Interviewer: Which surface of the target, a putative HNH endonuclease, does this nanobody cover?

Target: MPKQLLPHLEEIQRRYTYDPETGALCWRINQRRAKAGSPAGSVYSNGYLMVYVAGQPTLAHRVAWVLVTGEEPPDVIDHADRNPLNNAWTNLRASSMRLNQGNRTPTRGRKLPMGVREQGNKYAARMTQRGASIHLGTFGTIPEAEAAYRKAKAEYFC

Starting nanobody: EVQLVESGGGVVQPGGSLRLSCAASGFTSSYATMYWYRQAAGIERELIASINGWGDTKYVDSVKGRFTISRDNSENTMYLQMNSLRAEDTGLYYCARPKPRYERSPGDFFYWGQGTLVTVSS

Designer: It covers a largely hydrophobic helical patch around target Trp65, Val68 and Trp89, a neighboring strand at Ala94, and a charged rim including Arg28 and Glu71. Numbering is sequential along each chain, with no antibody scheme. All structures and binding effects here are computed, not measured, and may be mistaken.

Interviewer: In CDR3, Pro98 rests against target Val68 and Trp89. What does Pro98Tyr do?

Designer: Predicted affinity increases greatly, and the change stays. Tyrosine keeps both partners and reaches target Pro20, probably filling the hydrophobic surface better, although binder Phe109 and Phe110 lose contacts with target Trp89.

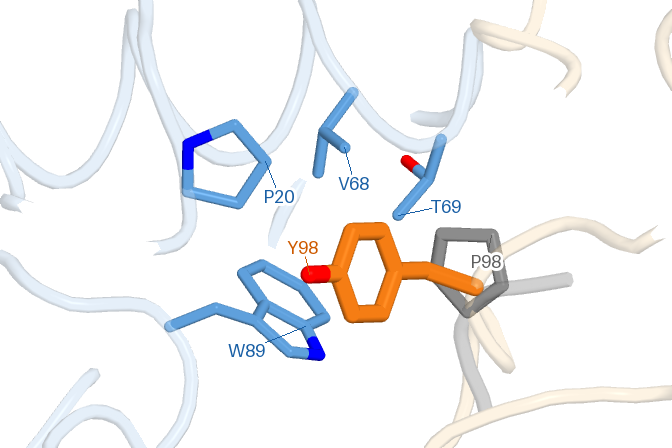
Pro98Tyr, with the old side chain gray, the new one orange, and target Pro20, Val68, Thr69 and Trp89 blue. The close-ups each come from a single predicted structure, whose polar contacts are dashed; the text counts only contacts that most of the models share.

Interviewer: What about Ala32Gly, Asn52Asp and Asp56Gly? Ala32 in CDR1 sits against target Thr69. In CDR2, Asn52 grazes target Thr17, and Asp56 forms a salt bridge with target Arg28.

Designer: This is expected to be a much stronger binder and becomes the best design so far. Binder Asp52 takes over the salt bridge, while both glycines make only light contact. Position 52 may place the charge better, but the three changes share the credit.

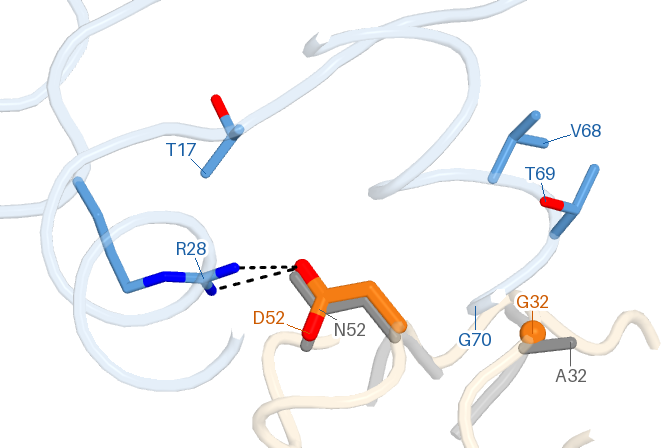
Ala32Gly and Asn52Asp beside target Thr17, Arg28 and Thr69.

Interviewer: And Tyr35Lys, Tyr98Gly and Tyr102Phe? Binder Tyr35 brushes target Pro20, Tyr98 covers the hydrophobic patch, and Tyr102 lies against target Ala94.

Designer: They are predicted to weaken binding sharply. No reliable pose emerges, though stripping the ring from position 98 plausibly leaves a gap.

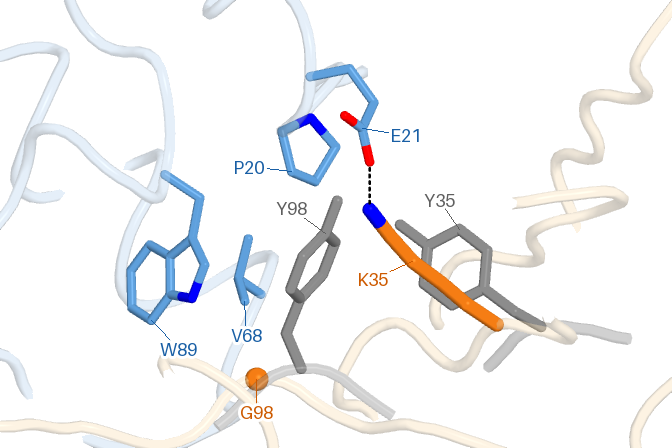
Tyr98Gly and Tyr35Lys near target Pro20, Val68 and Trp89.

Interviewer: What if the binder's ring against target Ala94 changes alone, as Tyr102Trp?

Designer: Predicted affinity is essentially unchanged, so tyrosine stays. The pose shifts and tryptophan also reaches target Ser95 and Ser96, but binder Glu103 approaches the like-charged target Asp78, possibly offsetting any gain.

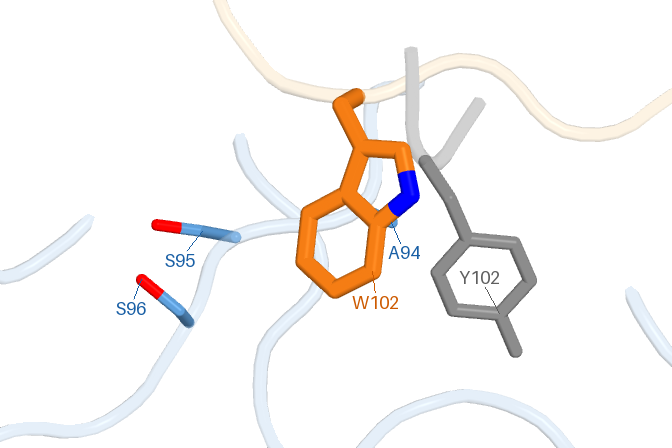
Tyr102Trp by target Ala94, Ser95 and Ser96, with the old binder laid onto the new pose.

Interviewer: How do Gly32Thr, Thr33Ile and Gly53Gln fare? Binder Gly32 skims target residues 68 to 70, Gly53 skims target Gln13, and Thr33 meets target Val68 through packing and a backbone hydrogen bond.

Designer: The design is predicted to bind far more weakly. Its placement is uncertain, but the larger side chains may crowd a close backbone approach.

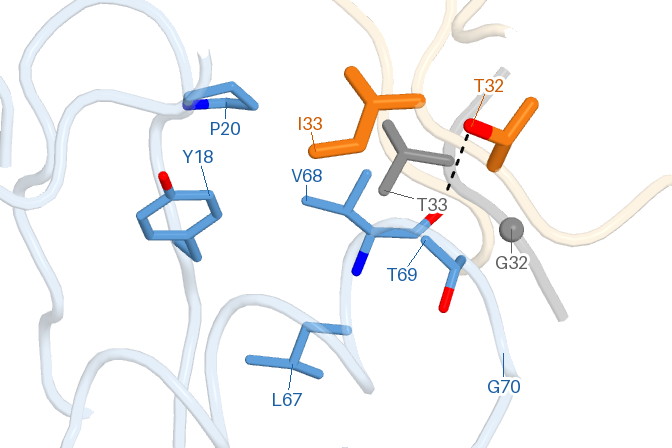
Thr33Ile and Gly32Thr near target Leu67, Val68 and Thr69.

Interviewer: Trp54 in CDR2 spans target Glu10, Gln13, Arg14 and Arg28. What follows from Trp54Val?

Designer: Predicted affinity decreases. In a shifted pose, valine reaches only target Gln13 and Arg28. The broad indole ring probably suits these long side chains better than a small branched group does.

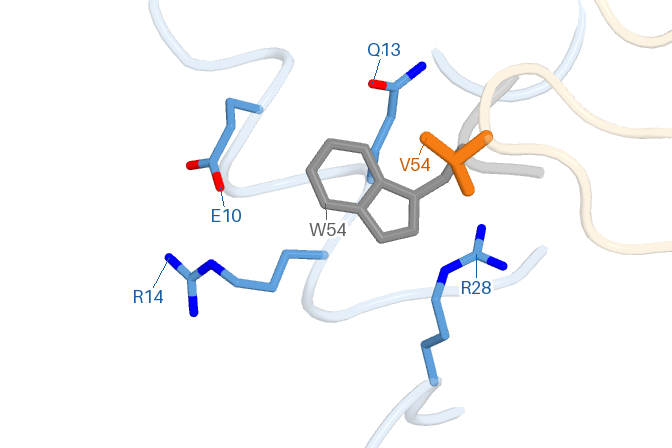
Trp54Val with target Glu10, Gln13, Arg14 and Arg28.

Interviewer: Take Thr28Arg, Tyr31Gln and Tyr98Ile. Binder Thr28 hydrogen-bonds to target Glu71, Tyr31 touches target Leu9, and Tyr98 sits on the hydrophobic patch.

Designer: That is expected to be a much weaker binder, with no dependable pose. Isoleucine may replace the ring poorly, but the CDR1 changes could also contribute.

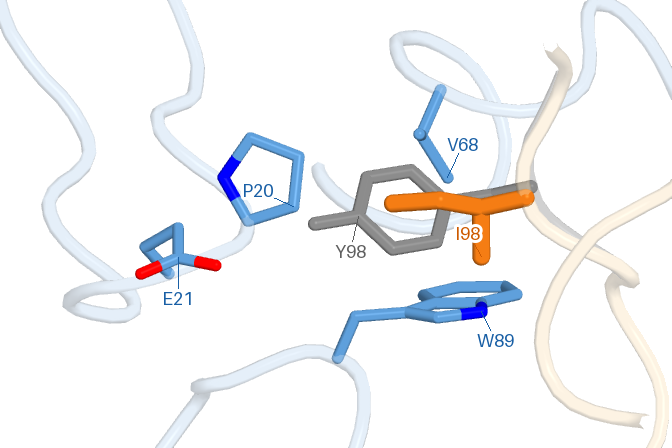
Tyr98Ile laid onto the earlier pose, near target Pro20, Val68 and Trp89.

Interviewer: And Gly32Arg, Asp52Gly and Lys58His? Binder Gly32 lies near target Thr69, while Asp52 and Lys58 form salt bridges with target Arg28 and Asp19, respectively.

Designer: Predicted affinity decreases steeply. The complex cannot be modelled confidently; removing both bridging charges and adding bulk at 32 are plausible causes.

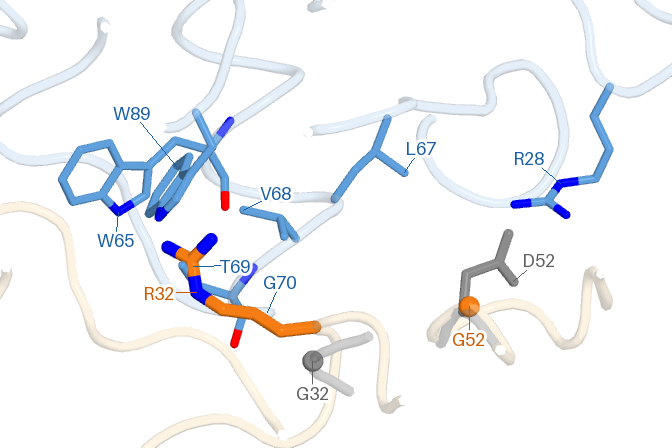
Gly32Arg and Asp52Gly laid onto the earlier pose, near target Arg28, Val68 and Thr69.

Interviewer: What about Asp52Lys, Arg97Ser and Lys99Val? Binder Asp52 pairs with target Arg28, Arg97 hydrogen-bonds to the backbone of target Thr69, and Lys99 bonds through its backbone to target Trp89.

Designer: Together they are predicted to weaken binding greatly. The new contacts are unclear, but lysine at 52 would probably repel target Arg28.

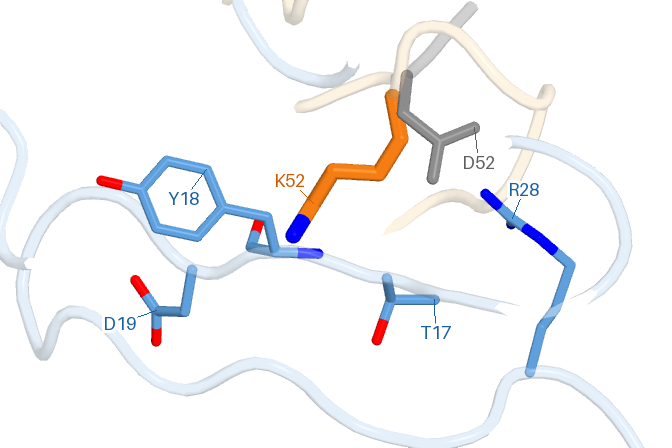
Asp52Lys laid onto the earlier pose, near target Asp19 and Arg28.

Interviewer: Consider Gly32Arg, Tyr35Phe and Arg101Asp. The first two positions make only glancing contact. Binder Arg101 lies against the like-charged target Arg93 and pairs its backbone with target Ala94.

Designer: This design is predicted to bind much more weakly and has no trustworthy pose. Aspartate looks complementary to target Arg93, but crowding from binder Arg32 could mask any benefit.

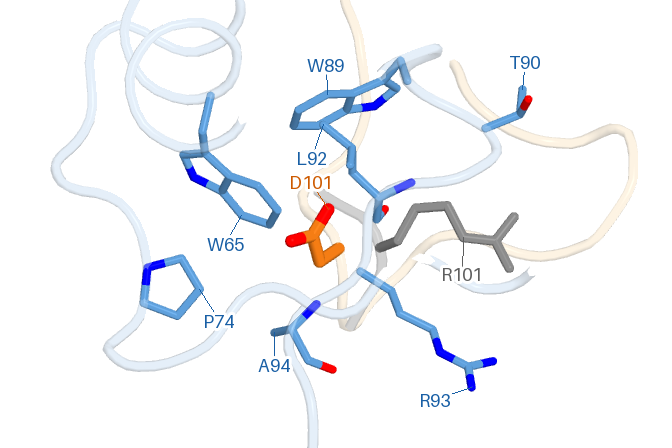
Arg101Asp laid onto the earlier pose, near target Leu92, Arg93 and Ala94.

Interviewer: How about Tyr31Asn, Gly32Ala, Glu103Gly and Arg104Pro? Binder Tyr31 touches target Leu9 and Gly32 grazes target Thr69, while the two CDR3 residues have no steady partner.

Designer: Predicted affinity increases, making this the best design so far. The pose shifts. Binder Asn31 touches target Leu9 and Gly70 and bonds through its backbone to target Gln13. Ala32 settles against target Thr69, Gly103 pairs backbones with target Ala94, and Pro104 brushes target Arg93. Binder Arg97 gains a salt bridge to target Glu71, while binder Thr28 and Ser29 lose their contacts. Both loops may fit better, though no single change can be credited.

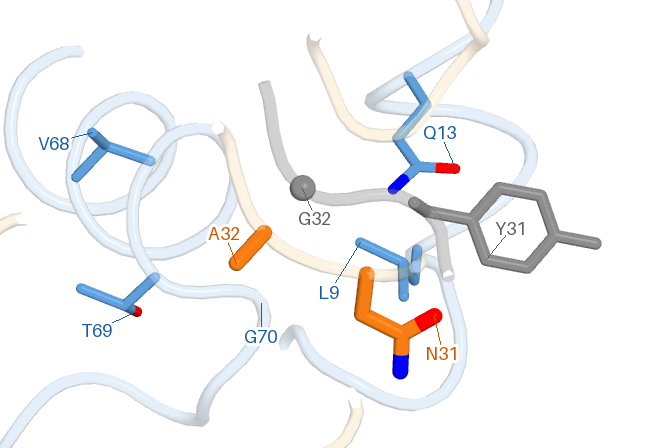
Tyr31Asn and Gly32Ala with target Leu9, Gln13, Thr69 and Gly70.

Interviewer: From there, what do Asp52Trp, Arg97Lys and Gly103Gln do? The old residues bond with target Arg28, Glu71 and Ala94, respectively.

Designer: They are predicted to weaken binding substantially. Binder Lys97 keeps its salt bridge, but Trp52 instead hydrogen-bonds to the backbone of target Tyr18, and Gln103 has no stable contact. The lost charge pair and strand bond are likely costs.

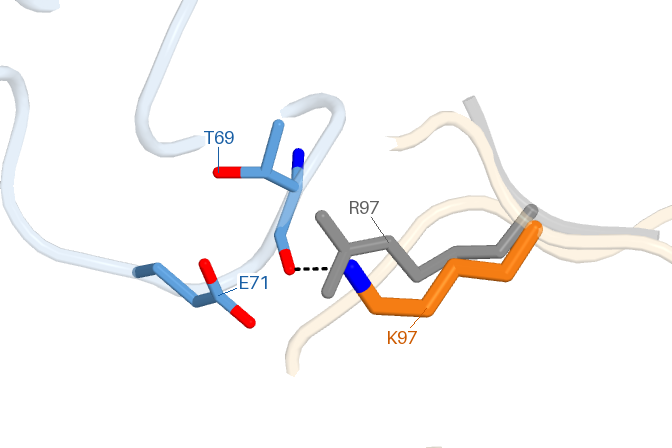
Arg97Lys beside target Thr69 and Glu71.

Interviewer: And Gly53Ser, Trp54Val and Gly103Phe? Binder Gly53 grazes target Gln13, Trp54 covers the helix around it, and Gly103 bonds to target Ala94.

Designer: The result is expected to be a far weaker binder. In a shifted pose, Ser53 hydrogen-bonds to target Gln13, and Phe103 keeps the backbone bond while touching target Arg93. Val54 again loses target Glu10 and Arg14, which probably explains part of the drop.

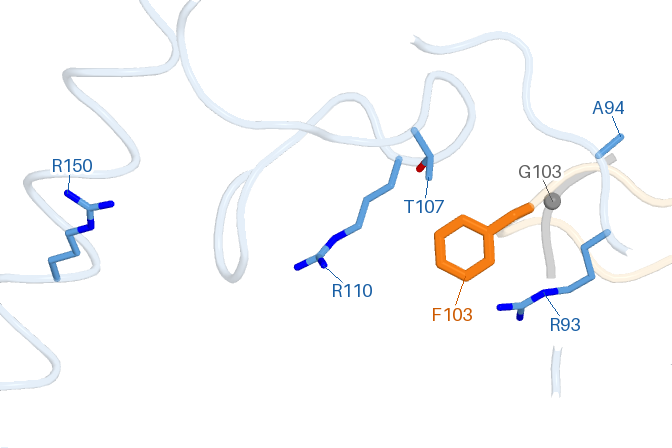
Gly103Phe near target Arg93 and Ala94.

Interviewer: Suppose Gly53Ser and Trp54Val come with Arg101Pro and Gly103Ile. Both old CDR3 residues bond to target Ala94, and Arg101 also touches target Arg93.

Designer: Predicted affinity decreases sharply against the best design so far. Binder Pro101 adds packing with target Trp65, Trp89 and Leu92, but Ile103 disengages, Val54 covers less, and CDR1 loses packing. Those losses seem to outweigh the gain.

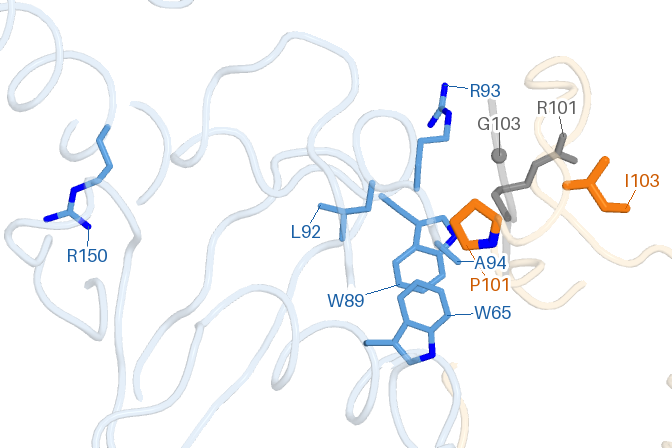
Arg101Pro and Gly103Ile with target Trp65, Trp89, Arg93 and Ala94.

Interviewer: What of Thr33Met, Asp52Trp, Trp54Asp and Arg97Asn? Binder Thr33 bonds to target Leu67 and Val68, Trp54 covers the helix, and Asp52 and Arg97 form salt bridges.

Designer: The design is predicted to bind far more weakly. As the pose shifts, Met33 reaches target Pro20 and Asp54 pairs with target Arg28. That apparently cannot repay the lost ring at 54 and the bridges from 52 and 97.

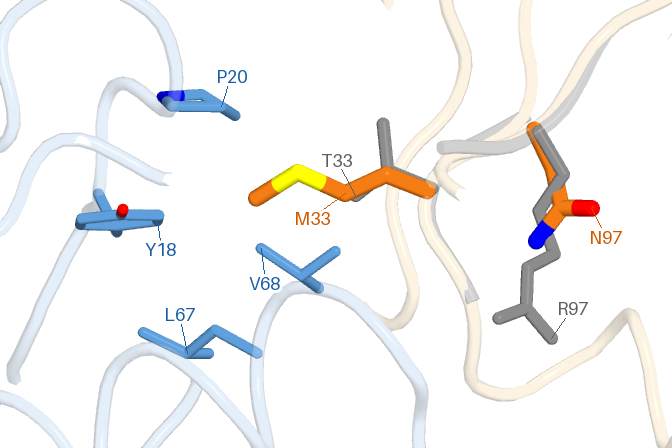
Thr33Met and Arg97Asn with target Pro20, Leu67 and Val68, the old binder laid onto the new pose.

Interviewer: How do Ala32Ser, Tyr98Val and Arg101Glu compare? The old residues meet target Thr69, the hydrophobic patch and the strand, respectively.

Designer: Predicted affinity decreases greatly. Binder Ser32 bonds to the backbone of target Val68, but Val98 falls short of target Pro20, and Glu101 leaves the strand. Reduced coverage may be responsible, and the negative charge finds no steady partner in target Arg93.

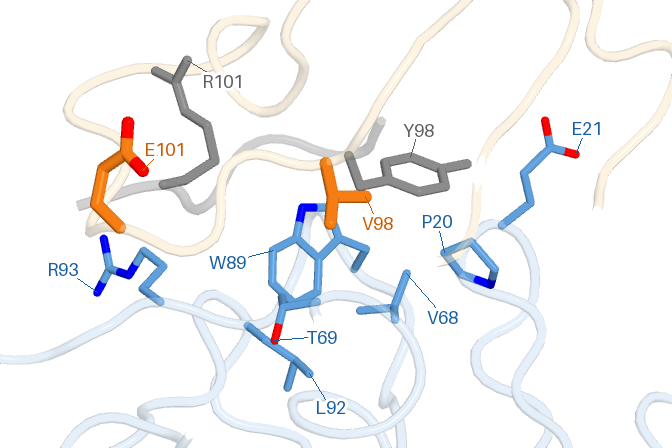
Tyr98Val and Arg101Glu with target Pro20, Val68, Trp89 and Arg93.

Interviewer: And Ala32Ile, Gly53Tyr and Gly103Tyr, replacing small residues next to target Thr69, Gln13 and Ala94?

Designer: This is expected to be a weaker binder. The pose shifts, and both tyrosines add packing and hydrogen bonds. However, binder Ile32 makes only light contact, and Asn31 and Thr33 lose interactions, suggesting that bulk unseats CDR1.

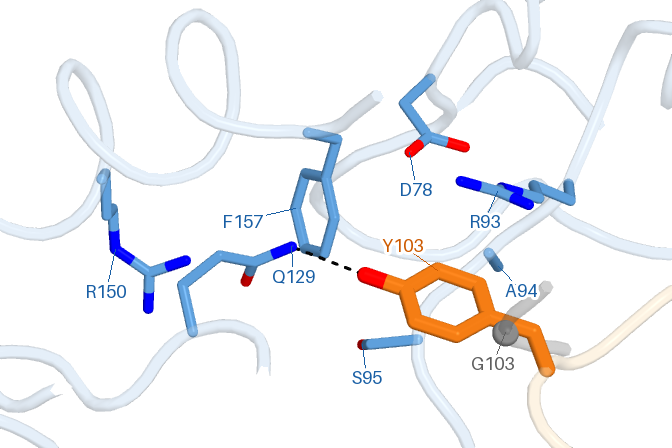
Gly103Tyr near target Arg93, Ala94 and Ser95.

Interviewer: What about Ser30Tyr, Tyr98Leu and Gly103Trp? Binder Ser30 has no steady partner, Tyr98 covers the hydrophobic patch, and Gly103 bonds to target Ala94.

Designer: They are predicted to weaken binding greatly. Binder Tyr30 stays free, Leu98 keeps the same partners, and Trp103 adds target Arg93, so the local contacts explain little. The shifted pose loosens binder Thr33 from target Leu67 and Val68, which may matter.

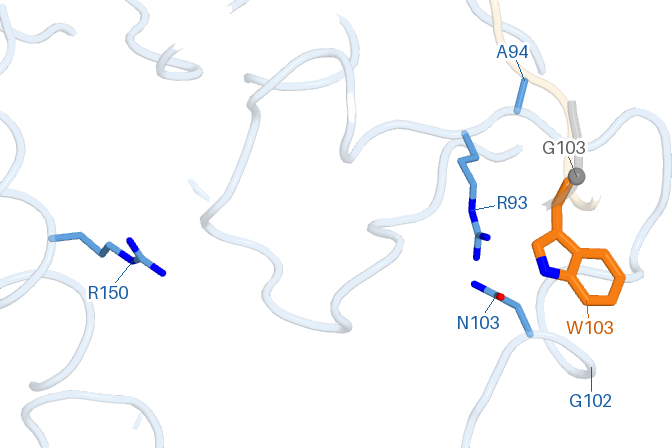
Gly103Trp near target Arg93 and Ala94.

Interviewer: Which design is best overall?

Designer: The one carrying Tyr31Asn, Asn52Asp, Asp56Gly, Pro98Tyr, Glu103Gly and Arg104Pro, with position 32 back at alanine. It is predicted to bind far more tightly than the starting nanobody.

Its sequence: EVQLVESGGGVVQPGGSLRLSCAASGFTSSNATMYWYRQAAGIERELIASIDGWGGTKYVDSVKGRFTISRDNSENTMYLQMNSLRAEDTGLYYCARYKPRYGPSPGDFFYWGQGTLVTVSS

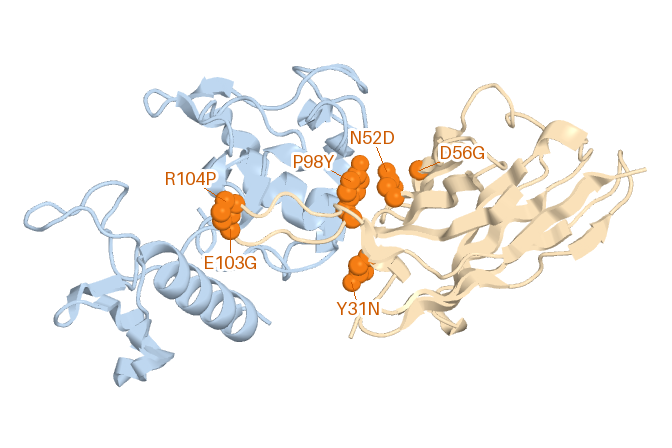
The final complex, with the target pale blue, the binder pale orange, and side chains that differ from the start as orange spheres.

Interviewer: So what does this target want from a binder?

Designer: The predictions favor two aromatic anchors, each supported by a single change: Tyr98 on target Pro20, Val68 and Trp89, and Trp54 across the helix at target Gln13. With less certainty, since those changes come in groups, they favor an acidic residue at binder position 52 facing target Arg28 and a basic one at 97 facing target Glu71. They also favor small residues at binder positions 32, 53 and 103, along with backbone pairing from Thr33 to target Val68 and from Arg101 and Gly103 to target Ala94.

They disfavor shrinking either anchor, removing the salt bridges, or adding bulk where the backbones approach closely. Extra contacts in one loop tend not to raise predicted affinity when another loop loses its hold.